# Mutating a minibinder against a Kangiella nuclease

The target is a nuclease (SNase domain protein) from Kangiella.

Target sequence: MIICCERGNGFTIRLKDIDAPERDQPYAEKSRAYMQELVMDKPVKLVGDKRDKYGRLLVDLVVDGKSVNEIMIREGMAWRWRYSKSKKLKQLEDSAKEKEKGLWSLPENQRMEPWEWRKKHMRRGSWKGR

Starting binder: MTEKEFLEKLKKLSPKEKIEEFIEFLKEKGLLSEKYLKELEKFKNADSVNIFEGGGVYFVAKPEGDERYVLMIPKSPDFKGKDWLFYN

Predicted starting complex, target first:
Amino acid sequence: MIICCERGNGFTIRLKDIDAPERDQPYAEKSRAYMQELVMDKPVKLVGDKRDKYGRLLVDLVVDGKSVNEIMIREGMAWRWRYSKSKKLKQLEDSAKEKEKGLWSLPENQRMEPWEWRKKHMRRGSWKGR
Amino acid sequence: MTEKEFLEKLKKLSPKEKIEEFIEFLKEKGLLSEKYLKELEKFKNADSVNIFEGGGVYFVAKPEGDERYVLMIPKSPDFKGKDWLFYN
């Protein structure tokens, strides 16, 4: 099951092994719009049956046989999750940095990792951010 | 019949009947395209189908092993996608 909604509405999925910009973070709108374009009007396959401590379904999201999770990293639309052990996502992220793709084209002071952004910009009323 | 009442009604139907009713619902709302019709036809033979809504979007989901296929249909022809969030 997949929902695309603001916090607190319906249920949520989490893309496994990636960490996208937060709502008010630089590049957030471009990252969100890019993902929407990948999945709009297409069947989307959700791979995974595990949930995180907030009840979110942890998934690899697949469209047209291609991992959206990998595409997002490859194109500089998201960071690799801080605790990810994926060597493939690390390679894709390093390549995106080298090629200055997406968010990697921003000045360094505008590329704060989402987990640091969440710590610095406390998010009131959101249990999923715990 | 409200949208909520309609979606509750669908829960009692077989996958084929759910999809047929949902297709007619989309027609009445002016939301059915040939592309959506083509994709929805693929769901009629599923072992189960779940149709629900959220964030300005209808979701049509079917299981396949430990995976799920989901089709997303905006409730509005001018849907901008700003109400969509993906979570890390």
């Amino acid at each position: 099951m997949i929902i695309c909604c603001e916090r607190g509405n319906g249920f949520t999925i989490r893309l496994k092994d990636i960490d996208a910009p937060e709502r008010d973070q630089p590049y957030a709108e471009k990252s969100r719009a890019y993902m929407q374009e990948l999945v709009m009007d297409k069947p989307v396959k959700l791979v995974g049956d595990k949930r995180d401590k907030y009840g979110r379904l942890l998934v690899d999201l697949v469209v047209d046989g291609k991992s959206v999770n990998e595409i997002m990293i490859r194109e500089g639309m998201a960071w690799r999750w801080r605790y990810s052990k994926s060597k493939k996502l690390k390679q894709l992220e390093d390549s995106a940095k080298e090629k200055e793709k997406g968010l990697w084209s921003l000045p360094e002071n505008q590329r704060m990792e989402p987990w640091e952004w969440r710590k610095k910009h406390m998010r009131r009323g959101s249990w999923k951010g715990r | 019949m409200t949208e909520k009442e309609f979606l509750e009604k669908l829960k009692k139907l077989s996958p084929k009947e759910k999809i047929e009713e949902f297709i007619e619902f989309l027609k009445e709302k002016g939301l059915l395209s040939e592309k959506y019709l083509k994709e929805l036809e693929k769901f009629k033979n599923a072992d189960s189908v779940n149709i629900f809504e959220g964030g300005g979007v209808y979701f049509v989901a079917k299981p396949e092993g430990d995976e799920r296929y989901v089709l997303m249909i905006p409730k509005s022809p001018d849907f901008k996608g700003k109400d969509w969030l993906f979570y890390n």

All structures and mutation effects here are inferred from computer predictions, not measured.

## Ile68, Ser86 and Gln88

The first binder variant, with isoleucine in place of Arg68, serine in place of Phe86 and glutamine in place of Asn88, is predicted to weaken binding. Originally, Arg68 pairs backbones with target Leu46, Phe86 rests against the target helix around Arg32, and Asn88 hydrogen-bonds to target Asp19. The variant cannot be placed reliably, so the starting design remains the baseline.

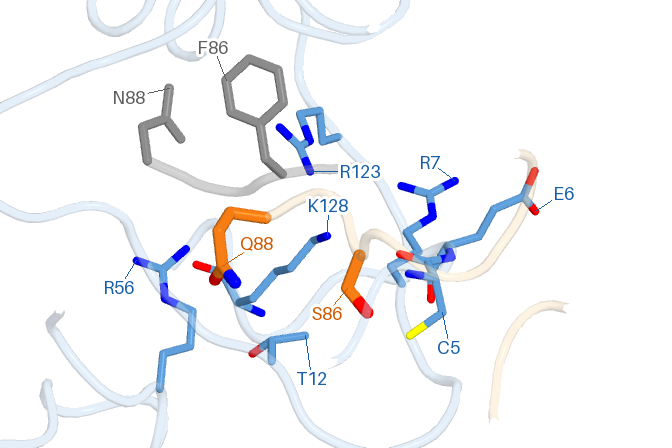
Gln88 and Ser86 overlaid on the earlier pose near target Cys5, Glu6 and Arg7, with old side chains gray, new ones orange and target residues blue. Dashes in these pictures mark polar contacts in a single prediction; the description keeps to bonds found in a majority of the models.

## Tyr72 and Ile87

With tyrosine in place of Met72 and isoleucine in place of Tyr87, predicted binding is much weaker. Met72 lies against target Val39 and Val44, while Tyr87 has no steady partner. A rigid ring may fit those valines less well than flexible methionine, though the new pose is uncertain.

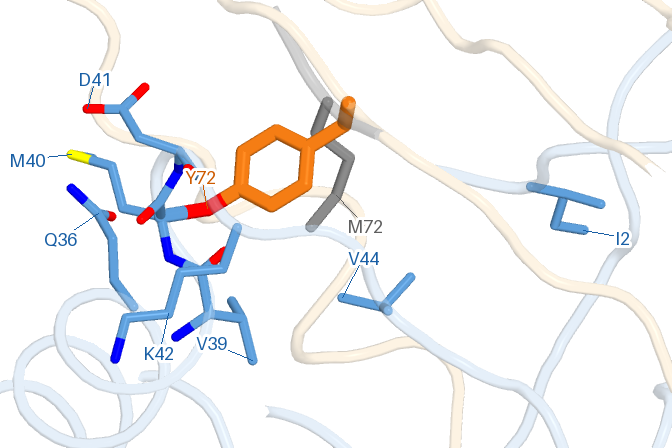
Tyr72 with target Val39, Met40 and Val44.

## Ile52, Arg69 and Tyr88

Isoleucine in place of Phe52, arginine in place of Tyr69 and tyrosine in place of Asn88 are predicted to destabilize the complex. The original residues meet target Phe11, Lys45 and Asp19, respectively. Arginine might repel that lysine, but no dependable pose confirms this.

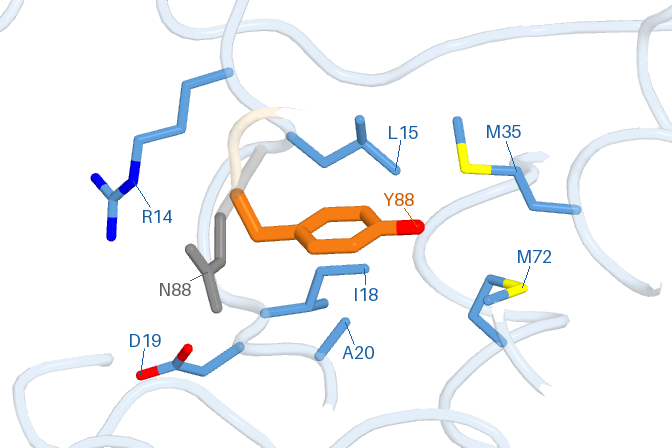
Tyr88 with target Arg14, Asp19 and Ala20.

## Ile74, Leu83 and Ile87

With isoleucine in place of both Pro74 and Tyr87, and leucine in place of Asp83, the modelled interface deteriorates. Removing Asp83 should relieve repulsion from target Glu6, and Pro74 only grazes target Asp41. The old contacts offer no explanation, and the new ones are unresolved.

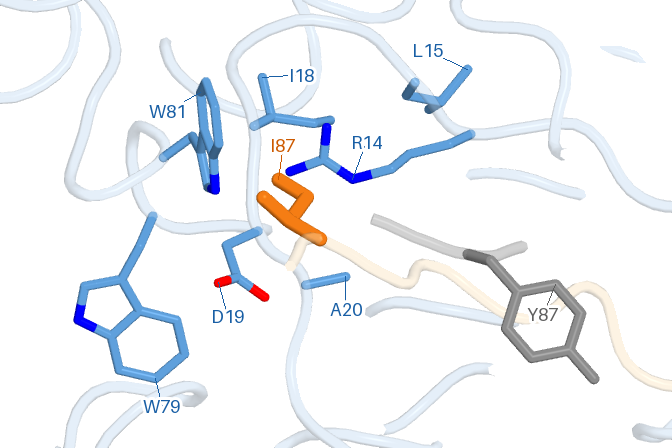
Ile87 overlaid on the earlier pose near target Arg14, Ile18 and Asp19.

## Trp54 and Phe84

Tryptophan in place of Gly54 and phenylalanine in place of Trp84 are predicted to strengthen binding greatly. Trp54 covers target Cys4 and Cys5, where glycine offered nothing. Position 84 gives up target Cys4, Gln36 and Val39 and just brushes Met40. The binder shifts, bringing Val57 onto target Met40, and Ala61 and Pro63 onto target Phe11. Broader nonpolar contact plausibly helps, and both mutations enter the baseline.

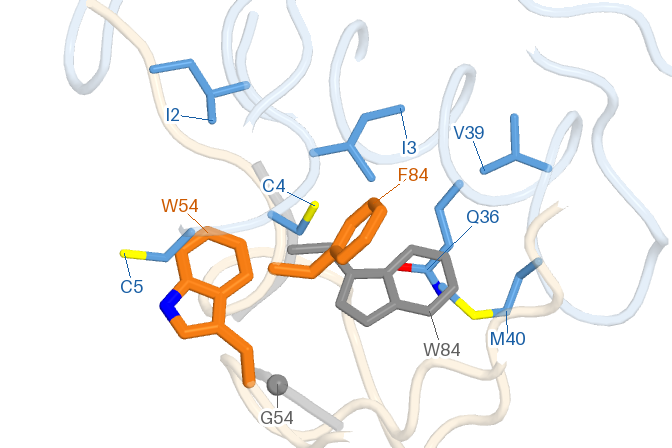
Phe84 and Trp54 with target Cys4, Cys5 and Met40.

## Glu57, Ile71 and Leu80

A variant with glutamate in place of Val57, isoleucine in place of Leu71 and leucine in place of Lys80 is expected to be a much weaker binder. In the baseline, Val57 meets target Met40, and Leu71 meets target Asp41 and Lys42. Burying a charge against methionine could be costly, although no reliable pose emerges.

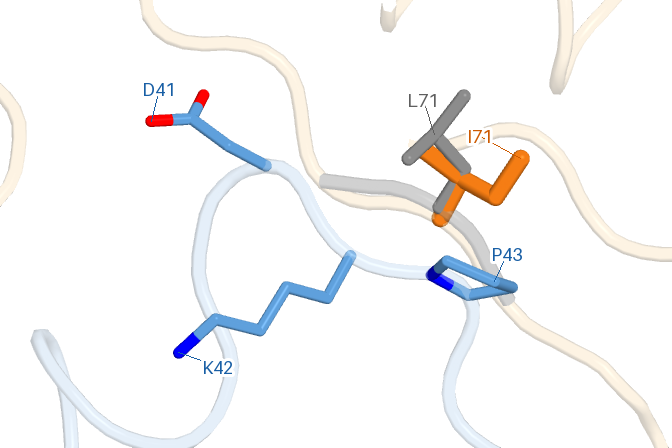
Ile71 overlaid on the earlier pose beside target Asp41, Lys42 and Pro43.

## Met54, Met79 and Val87

With methionine in place of both Trp54 and Phe79, and valine in place of Tyr87, the modelled interface deteriorates sharply. Met54 keeps target Cys5 but loses Cys4, and Met79 leaves target Gln36. Val87 trades packing against target Arg23 and Arg32 for a backbone bond to Met1. The contacts of binder Val57, Ala61 and Pro63 also vanish, suggesting that one hydrogen bond cannot repay so much packing.

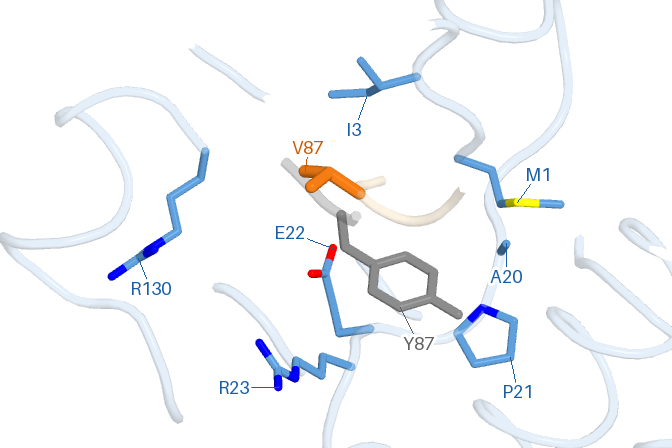
Val87 with target Met1, Glu22 and Arg23.

## Leu61, Ile70 and Ser86

Leucine in place of Ala61, isoleucine in place of Val70 and serine in place of Phe86 are predicted to stabilize the complex. Leu61 still meets target Phe11, perhaps covering its ring more fully. Ile70 retains packing and a backbone bond with target Val44 but loses Leu46. Ser86 sacrifices little, since Phe86 only skimmed the target. All three join the baseline.

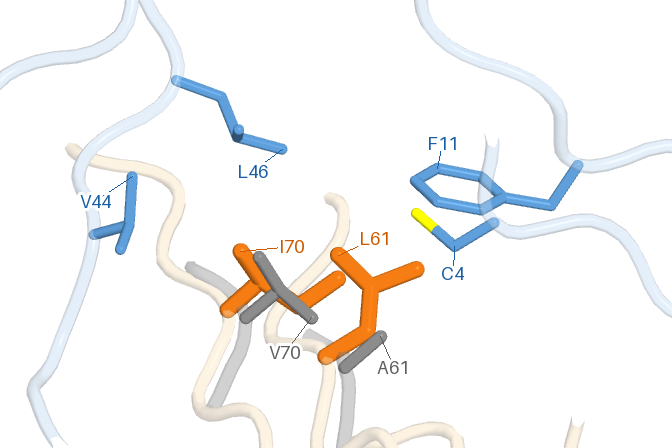
Ile70 and Leu61 with target Phe11, Val44 and Leu46.

## His36, Asn79 and Tyr85

Histidine in place of Tyr36, asparagine in place of Phe79 and tyrosine in place of Leu85 leave predicted binding about the same. His36 preserves the hydrogen bond to target Asp41. Asn79 loses packing against target Gln36 and Met40, while Tyr85 exchanges target Met35 and Gln36 for Met1. These loop contacts seem adaptable, and the baseline stays.

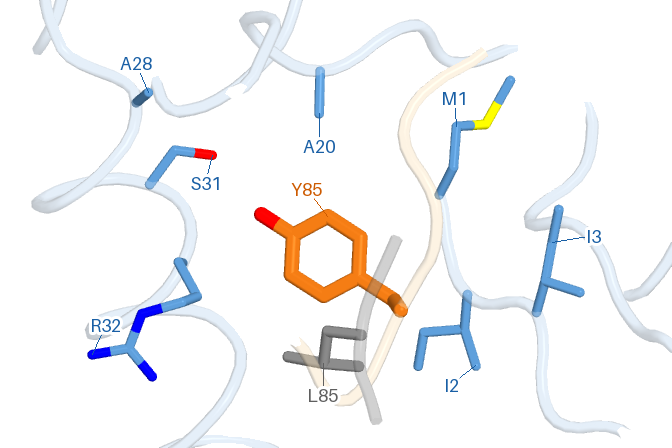
Tyr85 with target Met1, Ile2 and Arg32.

## Lys54, Leu68 and Phe86

With lysine in place of Trp54, leucine in place of Arg68 and phenylalanine in place of Ser86, predicted binding is far weaker. Position 54 touches the target only lightly before and after. Leu68 gains target Phe11 but loses the hydrogen bond to Gly48. Phe86 spreads across the target helix as binder Phe84 leaves target Gln36 and Met40, so the two rings may compete.

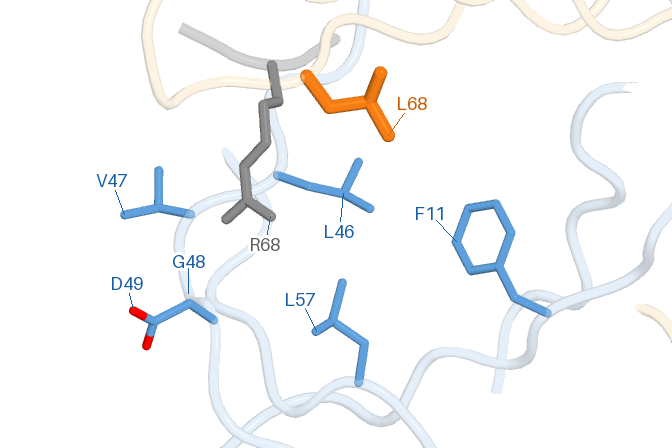
Leu68 with target Phe11, Leu46 and Gly48.

## Tyr71, Thr81 and Leu86

Tyrosine in place of Leu71, threonine in place of Gly81 and leucine in place of Ser86 make little difference to predicted binding. Tyr71 and Leu86 add hydrogen bonds to the backbones of target Asp41 and Ile2, while Leu85 loses target Gln36. New hydrogen bonds may merely replace those made with water. None of these mutations is kept.

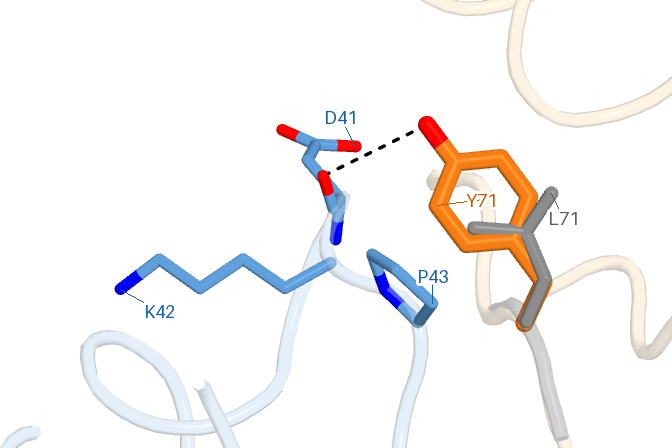
Tyr71 with target Asp41, Lys42 and Pro43.

## Phe36, Leu72 and Ser81

Phenylalanine in place of Tyr36, leucine in place of Met72 and serine in place of Gly81 are predicted to weaken binding. Phe36 lacks the hydroxyl that bonds to target Asp41. Branched Leu72 contacts target Met40 instead of reaching Ile2, Val39 and Val44. Either loss could outweigh Ser81's new hydrogen bond to target Gln36.

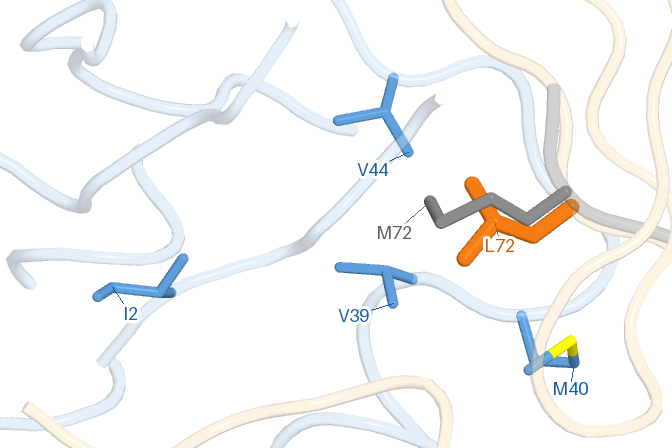
Leu72 with target Ile2, Val39, Met40 and Val44.

## Glu80, Glu82 and Trp85

With glutamate in place of both Lys80 and Lys82, and tryptophan in place of Leu85, predicted binding is essentially unchanged. Neither glutamate forms a salt bridge with target Arg32: Glu80 bonds to it through backbone, and Glu82 only grazes it. Trp85 gains target Met1 but drops Ile2 and Gln36. The baseline stands.

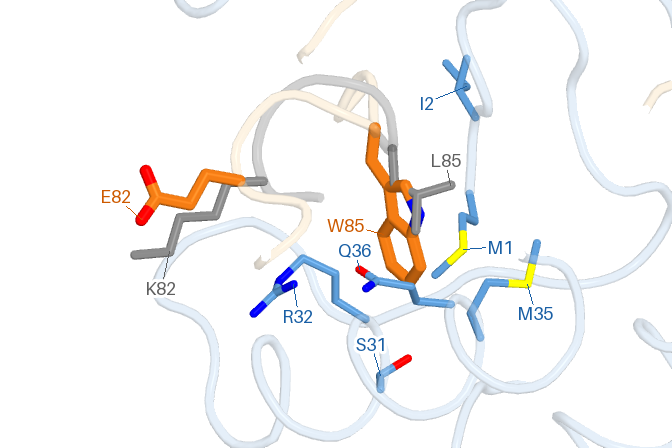
Trp85 and Glu82 with target Met1, Arg32 and Met35.

## Ser2, Gly54 and Pro72

Serine in place of Thr2, glycine in place of Trp54 and proline in place of Met72 are predicted to destabilize the complex severely. Proline has no backbone NH, and position 72 loses its bond to target Asp41 and its nonpolar partners, meeting Lys42 instead. The binder shifts, breaking hydrogen bonds from Lys35 and Tyr36 to that same aspartate. Removing the Trp54 ring may contribute too.

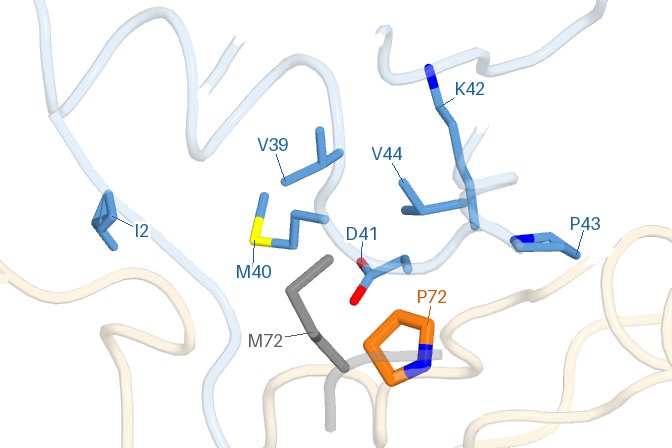
Pro72 with target Val39, Asp41 and Lys42.

## Arg71, Gly74 and Met79

With arginine in place of Leu71, glycine in place of Pro74 and methionine in place of Phe79, the modelled interface deteriorates greatly. Arg71 makes the same contacts as the tolerated Tyr71, but brings positive charge beside target Lys42. Gly74 nearly loses target Met40, and Met79 loses target Gln36. Repulsion and a looser backbone are both possible causes.

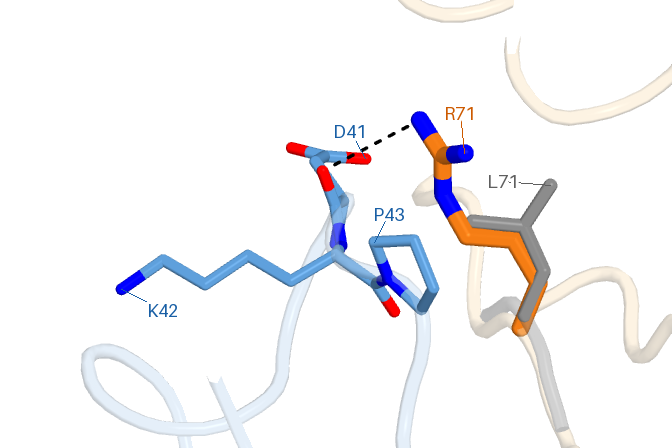
Arg71 with target Asp41, Lys42 and Pro43.

## Ile68, Val70 and Asn81

Isoleucine in place of Arg68, valine in place of Ile70 and asparagine in place of Gly81 are expected to give a far weaker binder. Its position is uncertain. Valine served in earlier baselines, so suspicion falls on losing Arg68's hydrogen bond to target Gly48, or Gly81's flexibility.

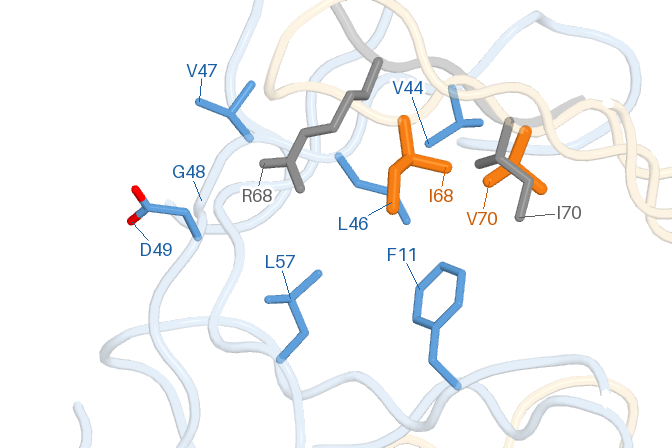
Ile68 and Val70 with target Val44, Leu46 and Gly48.

## Ser2, Asp3 and Glu63

With serine in place of Thr2, aspartate in place of Glu3 and glutamate in place of Pro63, predicted binding is stronger. None of these positions steadily contacts the target before or after, so the effect is presumably indirect. Binder Arg68, Tyr69 and Asn88 gain contacts with target Leu46, Val44 and Glu22, respectively, while binder Lys35, Val57 and Ile70 lose some. All three mutations are kept.

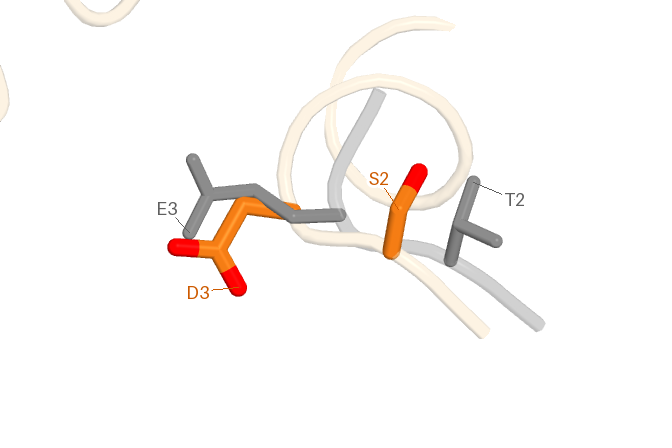
Ser2 and Asp3, with no target residue close enough to draw.

## What this target wants from a binder

The best design carries Ser2, Asp3, Trp54, Leu61, Glu63, Ile70, Phe84 and Ser86. Its interface is confidently modelled, and predicted binding is far stronger than at the start.

Final binder: MSDKEFLEKLKKLSPKEKIEEFIEFLKEKGLLSEKYLKELEKFKNADSVNIFEWGGVYFVLKEEGDERYILMIPKSPDFKGKDFLSYN

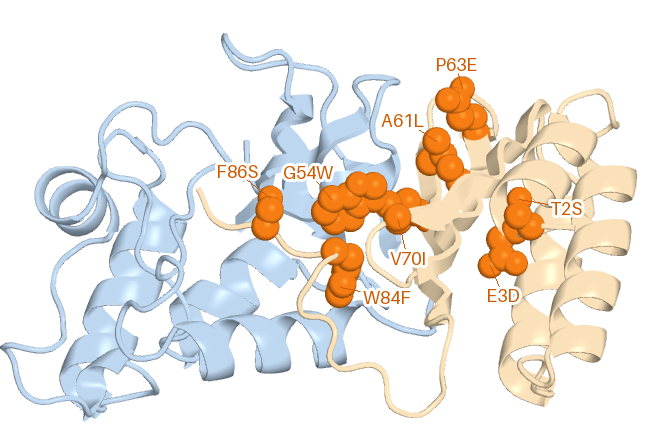
The final complex, with the target pale blue, the binder pale orange and mutated side chains as orange spheres.

The predictions favor a binder strand whose positions 68, 70 and 72 pair backbones with target Leu46, Val44 and Asp41. Arginine suits position 68, reaching target Gly48, and flexible methionine suits 72, beside target Val39. A hydrogen-bond donor at binder position 36 also holds target Asp41.

Around this strand, they favor nonpolar cover: Trp54 over target Cys4 and Cys5, Phe52 and Leu61 against target Phe11, and Pro74 and Phe84 on target Met40. Binder position 85 accepts several large side chains, while Asn88 supplies a polar partner for target Asp19.

They disfavor charge at binder positions 54, 57 and 71, aliphatic replacements for Arg68, and tyrosine, leucine or proline at 72. Because every variant combines mutations, each of these single-position preferences remains an inference.